Reading a Binder for a WGR Domain, One Edit at a Time

The target is a WGR domain-containing protein from the bacterium Corallococcus, and the chain shown may be only one domain of it. WGR domains take their name from a conserved tryptophan-glycine-arginine motif.

Target sequence: MSHFLANEALRSVVLYHPKPTEGWRYAVYTRKGGILDGRLLDSTPSTSFDEAQARMEQKLVELFGRPSTLRWEETSPGWWTGEALDGEA

The binder is a small designed protein of 93 residues, and this is where it begins.

Starting binder: SGWYYVVLKGVPDDNGDPVNLVLAVNRDEGVLGIFVEPPEDVPPEDDEDLSPDEVLRIIEDFLNDPDSFAAKILSDAQKAAILAAVRAYLAQQ

Computed backbone of the complex, before any changes:
């Protein structure tokens, strides 16, 4: 029942599509300065941001053991930043 | 379950100042975690199914992939220092 980041606080997530021929990748930032760098496995070049966002938020529940409230913005073409709105530890 | 941890002491940053790092690898999730200081949580035990050679290869693949976030934020000198430290750590396991 261990959640890898259960004792961490989410700061932000970057969700990005590095190439038109590949699926989505992510970086999770914690408030203490940790970084988790990974890929959304099973995503494809045709996976929409809405689908990638849903999968990313599910993964955040698995990592932190609780839901996160994020505000997402496309900060540059193909790059989305979700900032945590709930800073409760 | 699925995680392997590499503890690196005294890795030089861009200014040459030593920092301690914990790298966390999960092959099944396709993930590399990089933490400047160990979390206060006790990490799970290392995954028995990952060999030191496989852990090194996974870390190298992340650091050498220009599309990875880790490769974008680390200098070439930082990446080289991290890889040298990982090789030394794993050789002593």
């Amino acid at each position: 029942m261990s959640h890898f980041l259960a004792n961490e606080a989410l700061r932000s997530v970057v969700l990005y599509h590095p190439k038109p021929t590949e699926g989505w990748r992510y970086a999770v930032y914690t408030r203490k300065g940790g970084i988790l760098d990974g890929r959304l496995l099973d995503s494809t070049p045709s996976t929409s941001f809405d689908e990638a966002q849903a999968r990313m938020e599910q993964k955040l529940v698995e990592l932190f053991g609780r839901p996160s409230t994020l505000r997402w913005e496309e900060t540059s073409p193909g790059w989305w930043t979700g900032e945590a709105l709930d800073g409760e530890a | 379950s699925g995680w392997y941890y590499v503890v690196l002491k005294g890795v030089p940053d861009d200014n040459g100042d030593p920092v301690n790092l914990v790298l966390a690898v999960n092959r099944d999730e396709g993930v590399l975690g990089i933490f400047v200081e160990p979390p206060e949580d006790v990490p799970p035990e290392d995954d028995e199914d990952l060999s030191p050679d496989e852990v090194l290869r996974i870390i190298e693949d992340f650091l050498n992939d220009p599309d990875s976030f880790a490769a974008k934020i680390l200098s070439d000198a930082q990446k080289a220092a991290i890889l040298a430290a990982v090789r030394a750590y794993l050789a002593q396991q």

The site is mostly a face of target strands. Its greasy part includes F4, L5, I35, L36 and L41; its polar and charged part includes Y16, K19, R25, Y29, K32 and D37. The binder lays its third strand along target residues 35 to 37, sets W3, Y5, A24 and F35 against F4, and brings helix residues F62, F69, A70 and I73 to the other side.

Every structure here is a computer model, and every outcome is a prediction computed from such models, not a measurement. Each variant is compared with the parent sequence, meaning the best design so far. Try to answer each question before reading on.

1. What would you expect if E29→D + A70→Y were applied to the binder and then tested against the target? Expect weaker binding, by prediction; the parent sequence stays. In strand 3, E29 forms a salt bridge with target K59, while D29 only comes near R39, L41 and K59. In helix 2, A70 bonds to D37 through its backbone; Y70 instead reaches the backbone of I35 and packs on D37. Aspartate's shorter side chain may cost the salt bridge, but the two edits can't be separated.

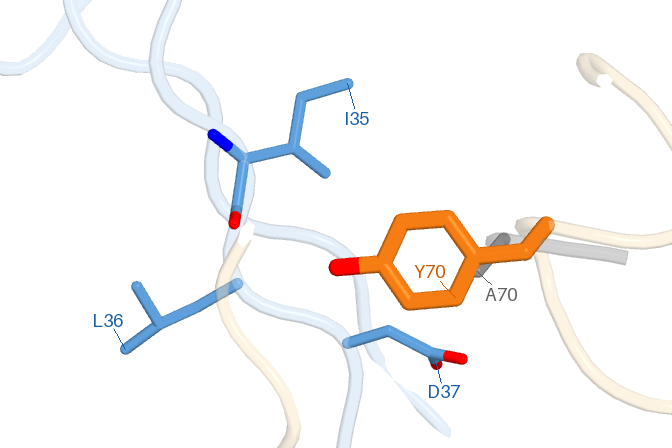
Close-up of A70→Y near target residues I35, L36 and D37, with the old side chain gray, the new one orange and the target blue. Each close-up shows one of several predicted models, with close polar atoms joined by dashes; the text goes by what most predictions agree on, which may be fewer bonds.

2. How would you tag the E29→H + F62→W variant: better, worse or tie? Worse, in the model's estimate, so neither edit is kept. H29 loses the salt bridge to K59 and lies loosely near R39 and L41. In helix 1, F62 packs on D37, and W62 hydrogen-bonds to that same residue. The new bond doesn't make up the difference, perhaps because a negative partner for K59 is gone, though the pairing of edits leaves that open.

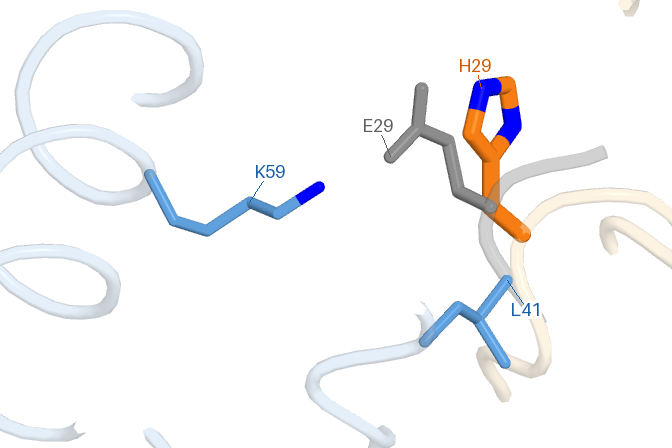
Close-up of E29→H near target residues L41 and K59.

3. Which better describes the E29→R + F69→E variant: a stronger binder than the parent sequence, or a weaker one? A much stronger binder, by prediction, and both edits carry forward. R29 gives up the K59 salt bridge and sits loosely by L41. In helix 2, F69 packs on A27, Y29 and W79; E69 packs on V14, Y16 and A27 and hydrogen-bonds to Y29, keeping its backbone bonds to Y16 and D37. A polar side chain can bond with a tyrosine where phenylalanine's cannot, which may help, but the gain belongs to the pair.

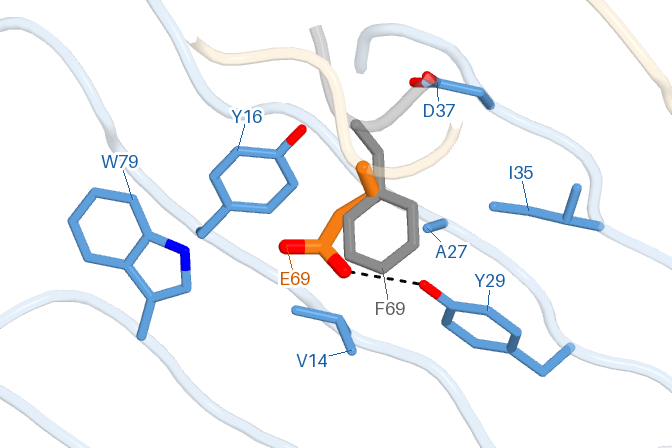
Close-up of F69→E among target residues V14, Y16, A27, Y29, I35, D37 and W79.

4. Does I34→Q make this binder a better binder? No, a far worse one, the prediction says, and the parent sequence holds. I34, in strand 3, packs on I35 and pairs with it backbone to backbone. Q34 turns to E8 instead, the modelled pose shifts, and the neighboring pairing of L32 with D37 disappears. A likely reason is that a polar amide is a poor substitute for a greasy side chain beside I35.

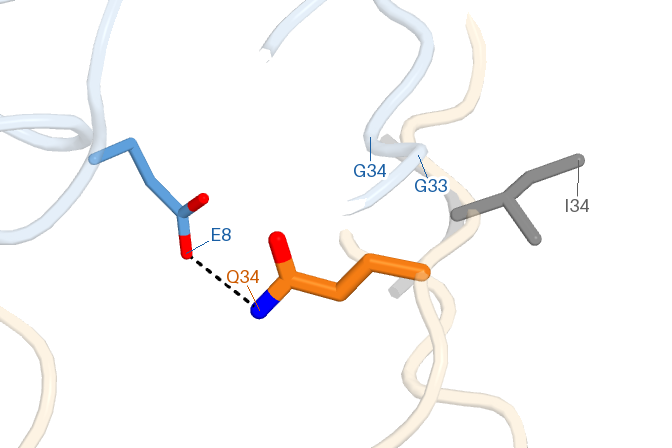
Close-up of I34→Q near target residues E8, G33 and G34, with the old binder laid onto the new pose.

5. What would you expect if R29→D + S68→F were applied to the binder and then tested against the target? Expect much weaker binding, as modelled; the parent sequence stays. D29 has only loose neighbors, R39 and L41. In the loop before helix 2, S68 hydrogen-bonds to D37, whereas F68 packs on R25, D37, G38 and R39. That is more contact, but phenylalanine can't replace the hydrogen bond, and its surroundings are largely charged. R29→D may contribute too.

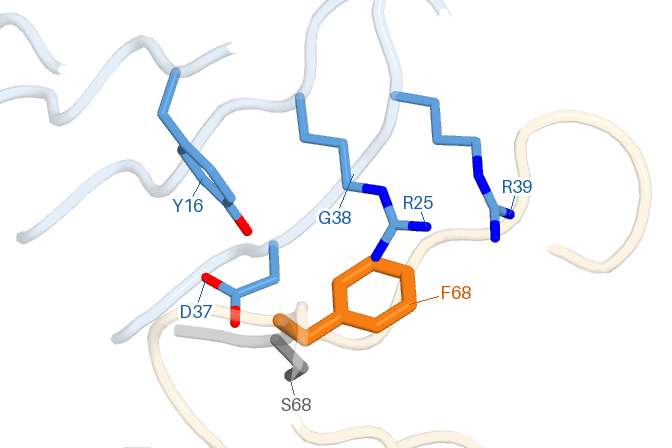
Close-up of S68→F near target residues Y16, R25, D37, G38 and R39.

6. How would you tag the F35→R + E69→K variant: better, worse or tie? Worse, and by a wide predicted margin, so both edits are dropped. F35, in strand 3, packs on F4, L5 and G34; R35 keeps F4, adds E8 and bonds to the backbone of F4. K69 still packs on V14, Y16 and A27 and adds W79, but its side chain no longer bonds to Y29. Trading an aromatic ring for a charge near F4 and L5 is one plausible cost, and reversing the charge at 69 is another.

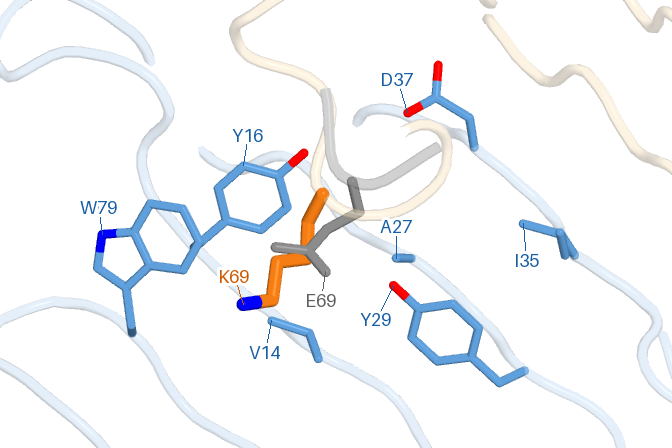
Close-up of E69→K among target residues V14, Y16, A27, Y29, I35, D37 and W79.

7. Which better describes the F62→L variant: a stronger binder than the parent sequence, or a weaker one? A far weaker one, by prediction, and F62 is retained. Both side chains pack on D37, so the direct contact looks preserved. Elsewhere, I34 loses its packing on I35, and the backbone bonds from D67 to Y16 and from E69 to D37 vanish. Leucine has no aromatic ring, and the helix may settle differently without one.

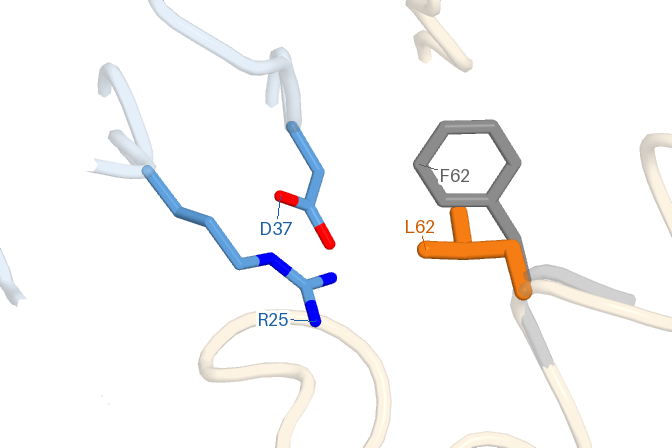
Close-up of F62→L near target residues R25 and D37.

8. Does S68→Y make this binder a better binder? No, a worse one, according to the model, and the serine remains. S68's hydrogen bond to D37 gives way to a larger footprint: Y68 packs on R25, D37 and G38 and hydrogen-bonds to R39. Meanwhile A70 loses its packing on D37, and I73 its packing on I35. The bulkier side chain may be crowding out contacts the helix had.

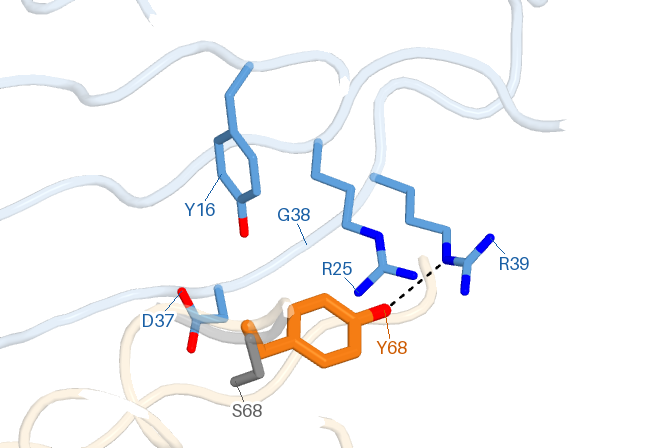
Close-up of S68→Y near target residues Y16, R25, D37, G38 and R39.

9. What would you expect if G30→N were applied to the binder and then tested against the target? Expect stronger binding, by prediction, and N30 joins the parent sequence. In strand 3, G30 lies loosely near D37, G38 and R39; N30 lies just as loosely near these, plus L41. Such faint contacts don't explain the gain.

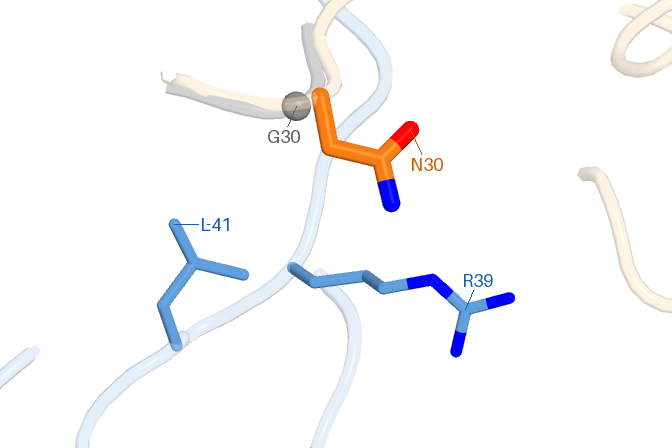
Close-up of G30→N near target residues R39 and L41.

10. How would you tag the P39→K variant: better, worse or tie? A tie, as predicted, and the parent sequence keeps its proline. P39, in a loop, packs on F4, while K39 has no steady contact with the target. The nearby salt bridge between binder E37 and target K32 goes as well. Since the estimate hardly moves, these contacts appear to matter little.

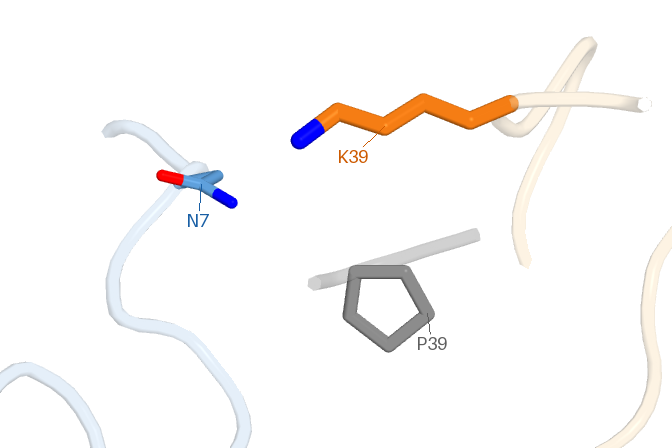
Close-up of P39→K near target residue N7, with the old binder laid onto the new pose.

11. Which better describes the V31→I + F62→Y variant: a stronger binder than the parent sequence, or a weaker one? A far weaker one, by prediction; neither edit is adopted. I31 packs on L36 just as V31 does. Y62 still packs on D37 and adds a hydrogen bond to its backbone. The contacts look as good or better, so they don't explain the loss, nor show which edit causes it.

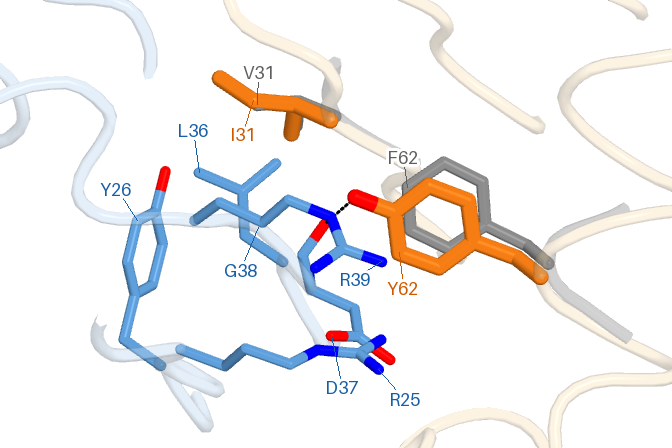
Close-up of V31→I + F62→Y near target residues R25, Y26, L36, D37, G38 and R39.

12. Does R29→I + P39→N make this binder a better binder? No, a much worse one in the prediction, and the parent sequence stands. I29 packs on L41, which R29 only approaches. N39 loses F4, and the E37 salt bridge to K32 goes too. P39→K loses those same two contacts at almost no predicted cost, so suspicion leans toward losing the charge at 29, without proof.

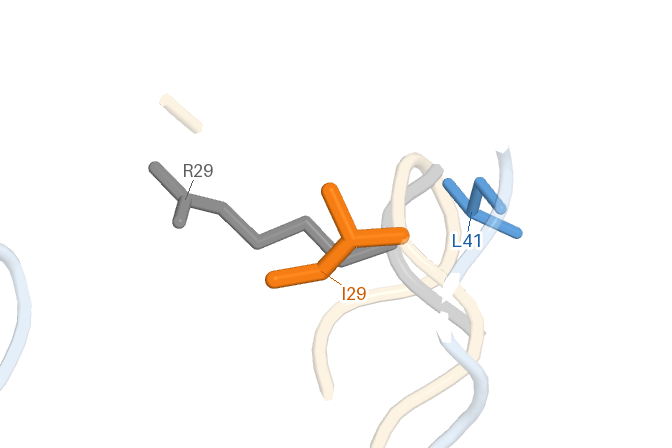
Close-up of R29→I near target residue L41.

13. What would you expect if L32→Y were applied to the binder and then tested against the target? Expect stronger binding, the model suggests, and Y32 joins the parent sequence. L32, in strand 3, pairs with D37 backbone to backbone. With Y32 the pose shifts: the side chain packs on F4, L5, G34, I35 and L36, and N30 now hydrogen-bonds to Y26, although I34 gives up its pairing with I35. Tyrosine offers a broad ring for greasy neighbors plus a polar hydroxyl, which may suit this spot.

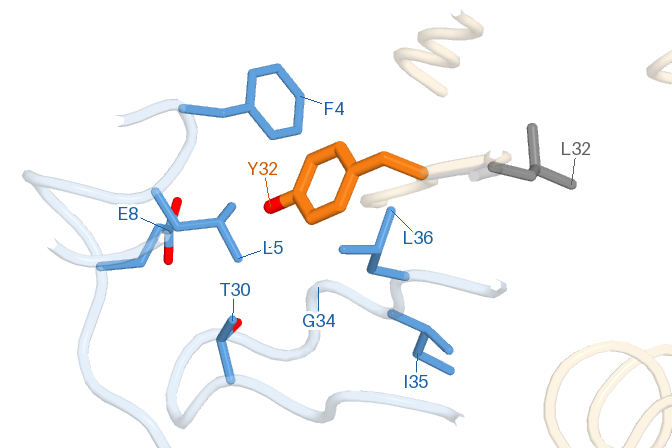
Close-up of L32→Y near target residues F4, L5, E8, T30, G34, I35 and L36, with the old binder laid onto the new pose.

14. How would you tag the W3→E + D46→Y variant: better, worse or tie? Worse, with a large predicted drop, so both edits are rejected. W3, in a loop near the start of the chain, packs on F4 and L36; E3 merely comes near M1. Position 46, also in a loop, has no steady target contact before or after. A charged side chain can't replace the tryptophan's greasy packing, so W3→E is the likelier cause.

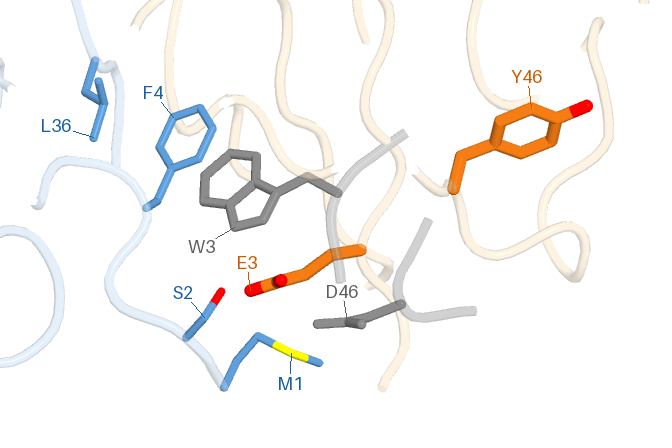
Close-up of W3→E + D46→Y near target residues M1, S2, F4 and L36.

15. Which better describes the V31→Q variant: a stronger binder than the parent sequence, or a weaker one? A far weaker one, by prediction, and the valine stays. V31 now pairs with D37 backbone to backbone. Q31 hydrogen-bonds to Y26 instead, the pose shifts, and Y32 takes over the pairing with D37. N30 loses both its bond to Y26 and its packing on L36. The polar side chain may fit this strand poorly, given its greasy neighbors.

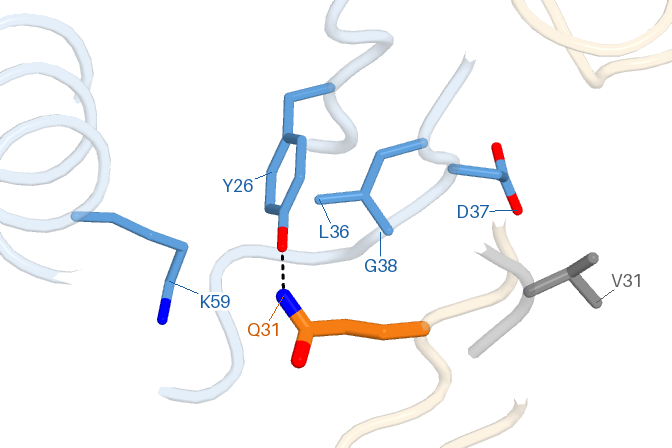
Close-up of V31→Q near target residues Y26, L36, D37, G38 and K59, with the old binder laid onto the new pose.

16. Does Y32→S make this binder a better binder? No, a far worse one, by prediction, and the tyrosine is kept. S32 gives up all the packing on F4, L5, G34, I35 and L36 and returns to backbone pairing with D37. F35 picks up F4 and L5, but W3 and N30 lose L36. Serine has a hydroxyl but no ring, so it can't cover that greasy patch.

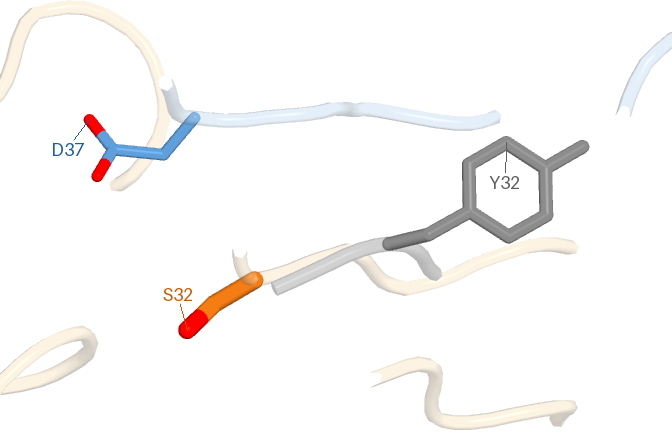
Close-up of Y32→S near target residue D37, with the old binder laid onto the new pose.

17. What would you expect if Y32→F were applied to the binder and then tested against the target? Expect much weaker binding, as computed, so Y32 stays in the parent sequence. Phenylalanine keeps the ring, yet F32 also returns to backbone pairing with D37 and leaves the greasy patch. N30 again loses Y26 and L36. The missing hydroxyl seems to matter, though the contacts name no partner for it.

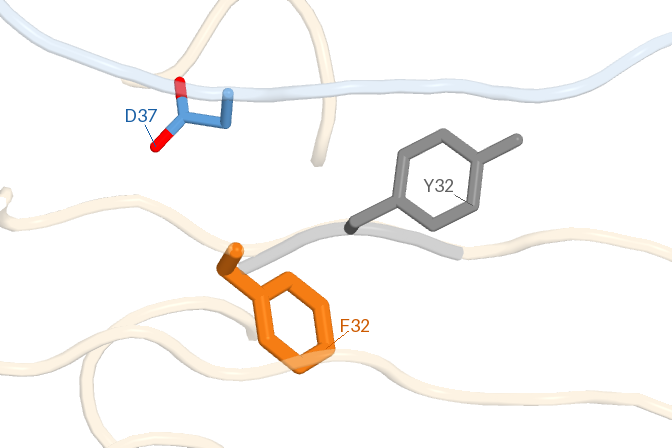
Close-up of Y32→F near target residue D37, with the old binder laid onto the new pose.

The overall best is therefore the L32→Y variant, which carries E29→R, G30→N, L32→Y and F69→E together. It is predicted to bind far better than the starting binder.

Final binder: SGWYYVVLKGVPDDNGDPVNLVLAVNRDRNVYGIFVEPPEDVPPEDDEDLSPDEVLRIIEDFLNDPDSEAAKILSDAQKAAILAAVRAYLAQQ

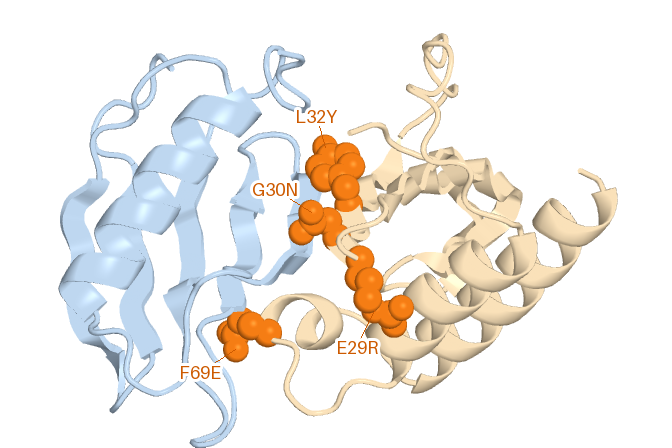
The whole final complex, with the target pale blue, the binder pale orange and the side chains that differ from the start shown as orange spheres.

What does this target want from a binder? The predictions favor a strand that lies along I35 to D37 with greasy side chains at 31 and 34, since glutamine at either place is costly. They favor tyrosine at 32, over F4, L5, I35 and L36: leucine, serine and phenylalanine all fare worse there. Aromatic residues at 3 and 35 look worth keeping beside F4, though each was replaced only alongside another edit.

On the helix side, the predictions favor phenylalanine at 62 against D37. Leucine alone is much worse, and tryptophan and tyrosine fail only in combinations. A small serine at 68, bonded to D37, does better than tyrosine, and phenylalanine there fails with a partner edit. Glutamate at 69, among V14, Y16 and A27, and arginine at 29 arrive together, so their shares of the gain stay unknown. Asparagine at 30 helps, and in the final model it bonds to Y26 and D37. Position 39 tolerates lysine.

What to avoid, then, is polar side chains in the greasy stretch of the strand, bulk at 68, and judging an edit by its contacts alone: several variants gain contacts and are still predicted to bind less well.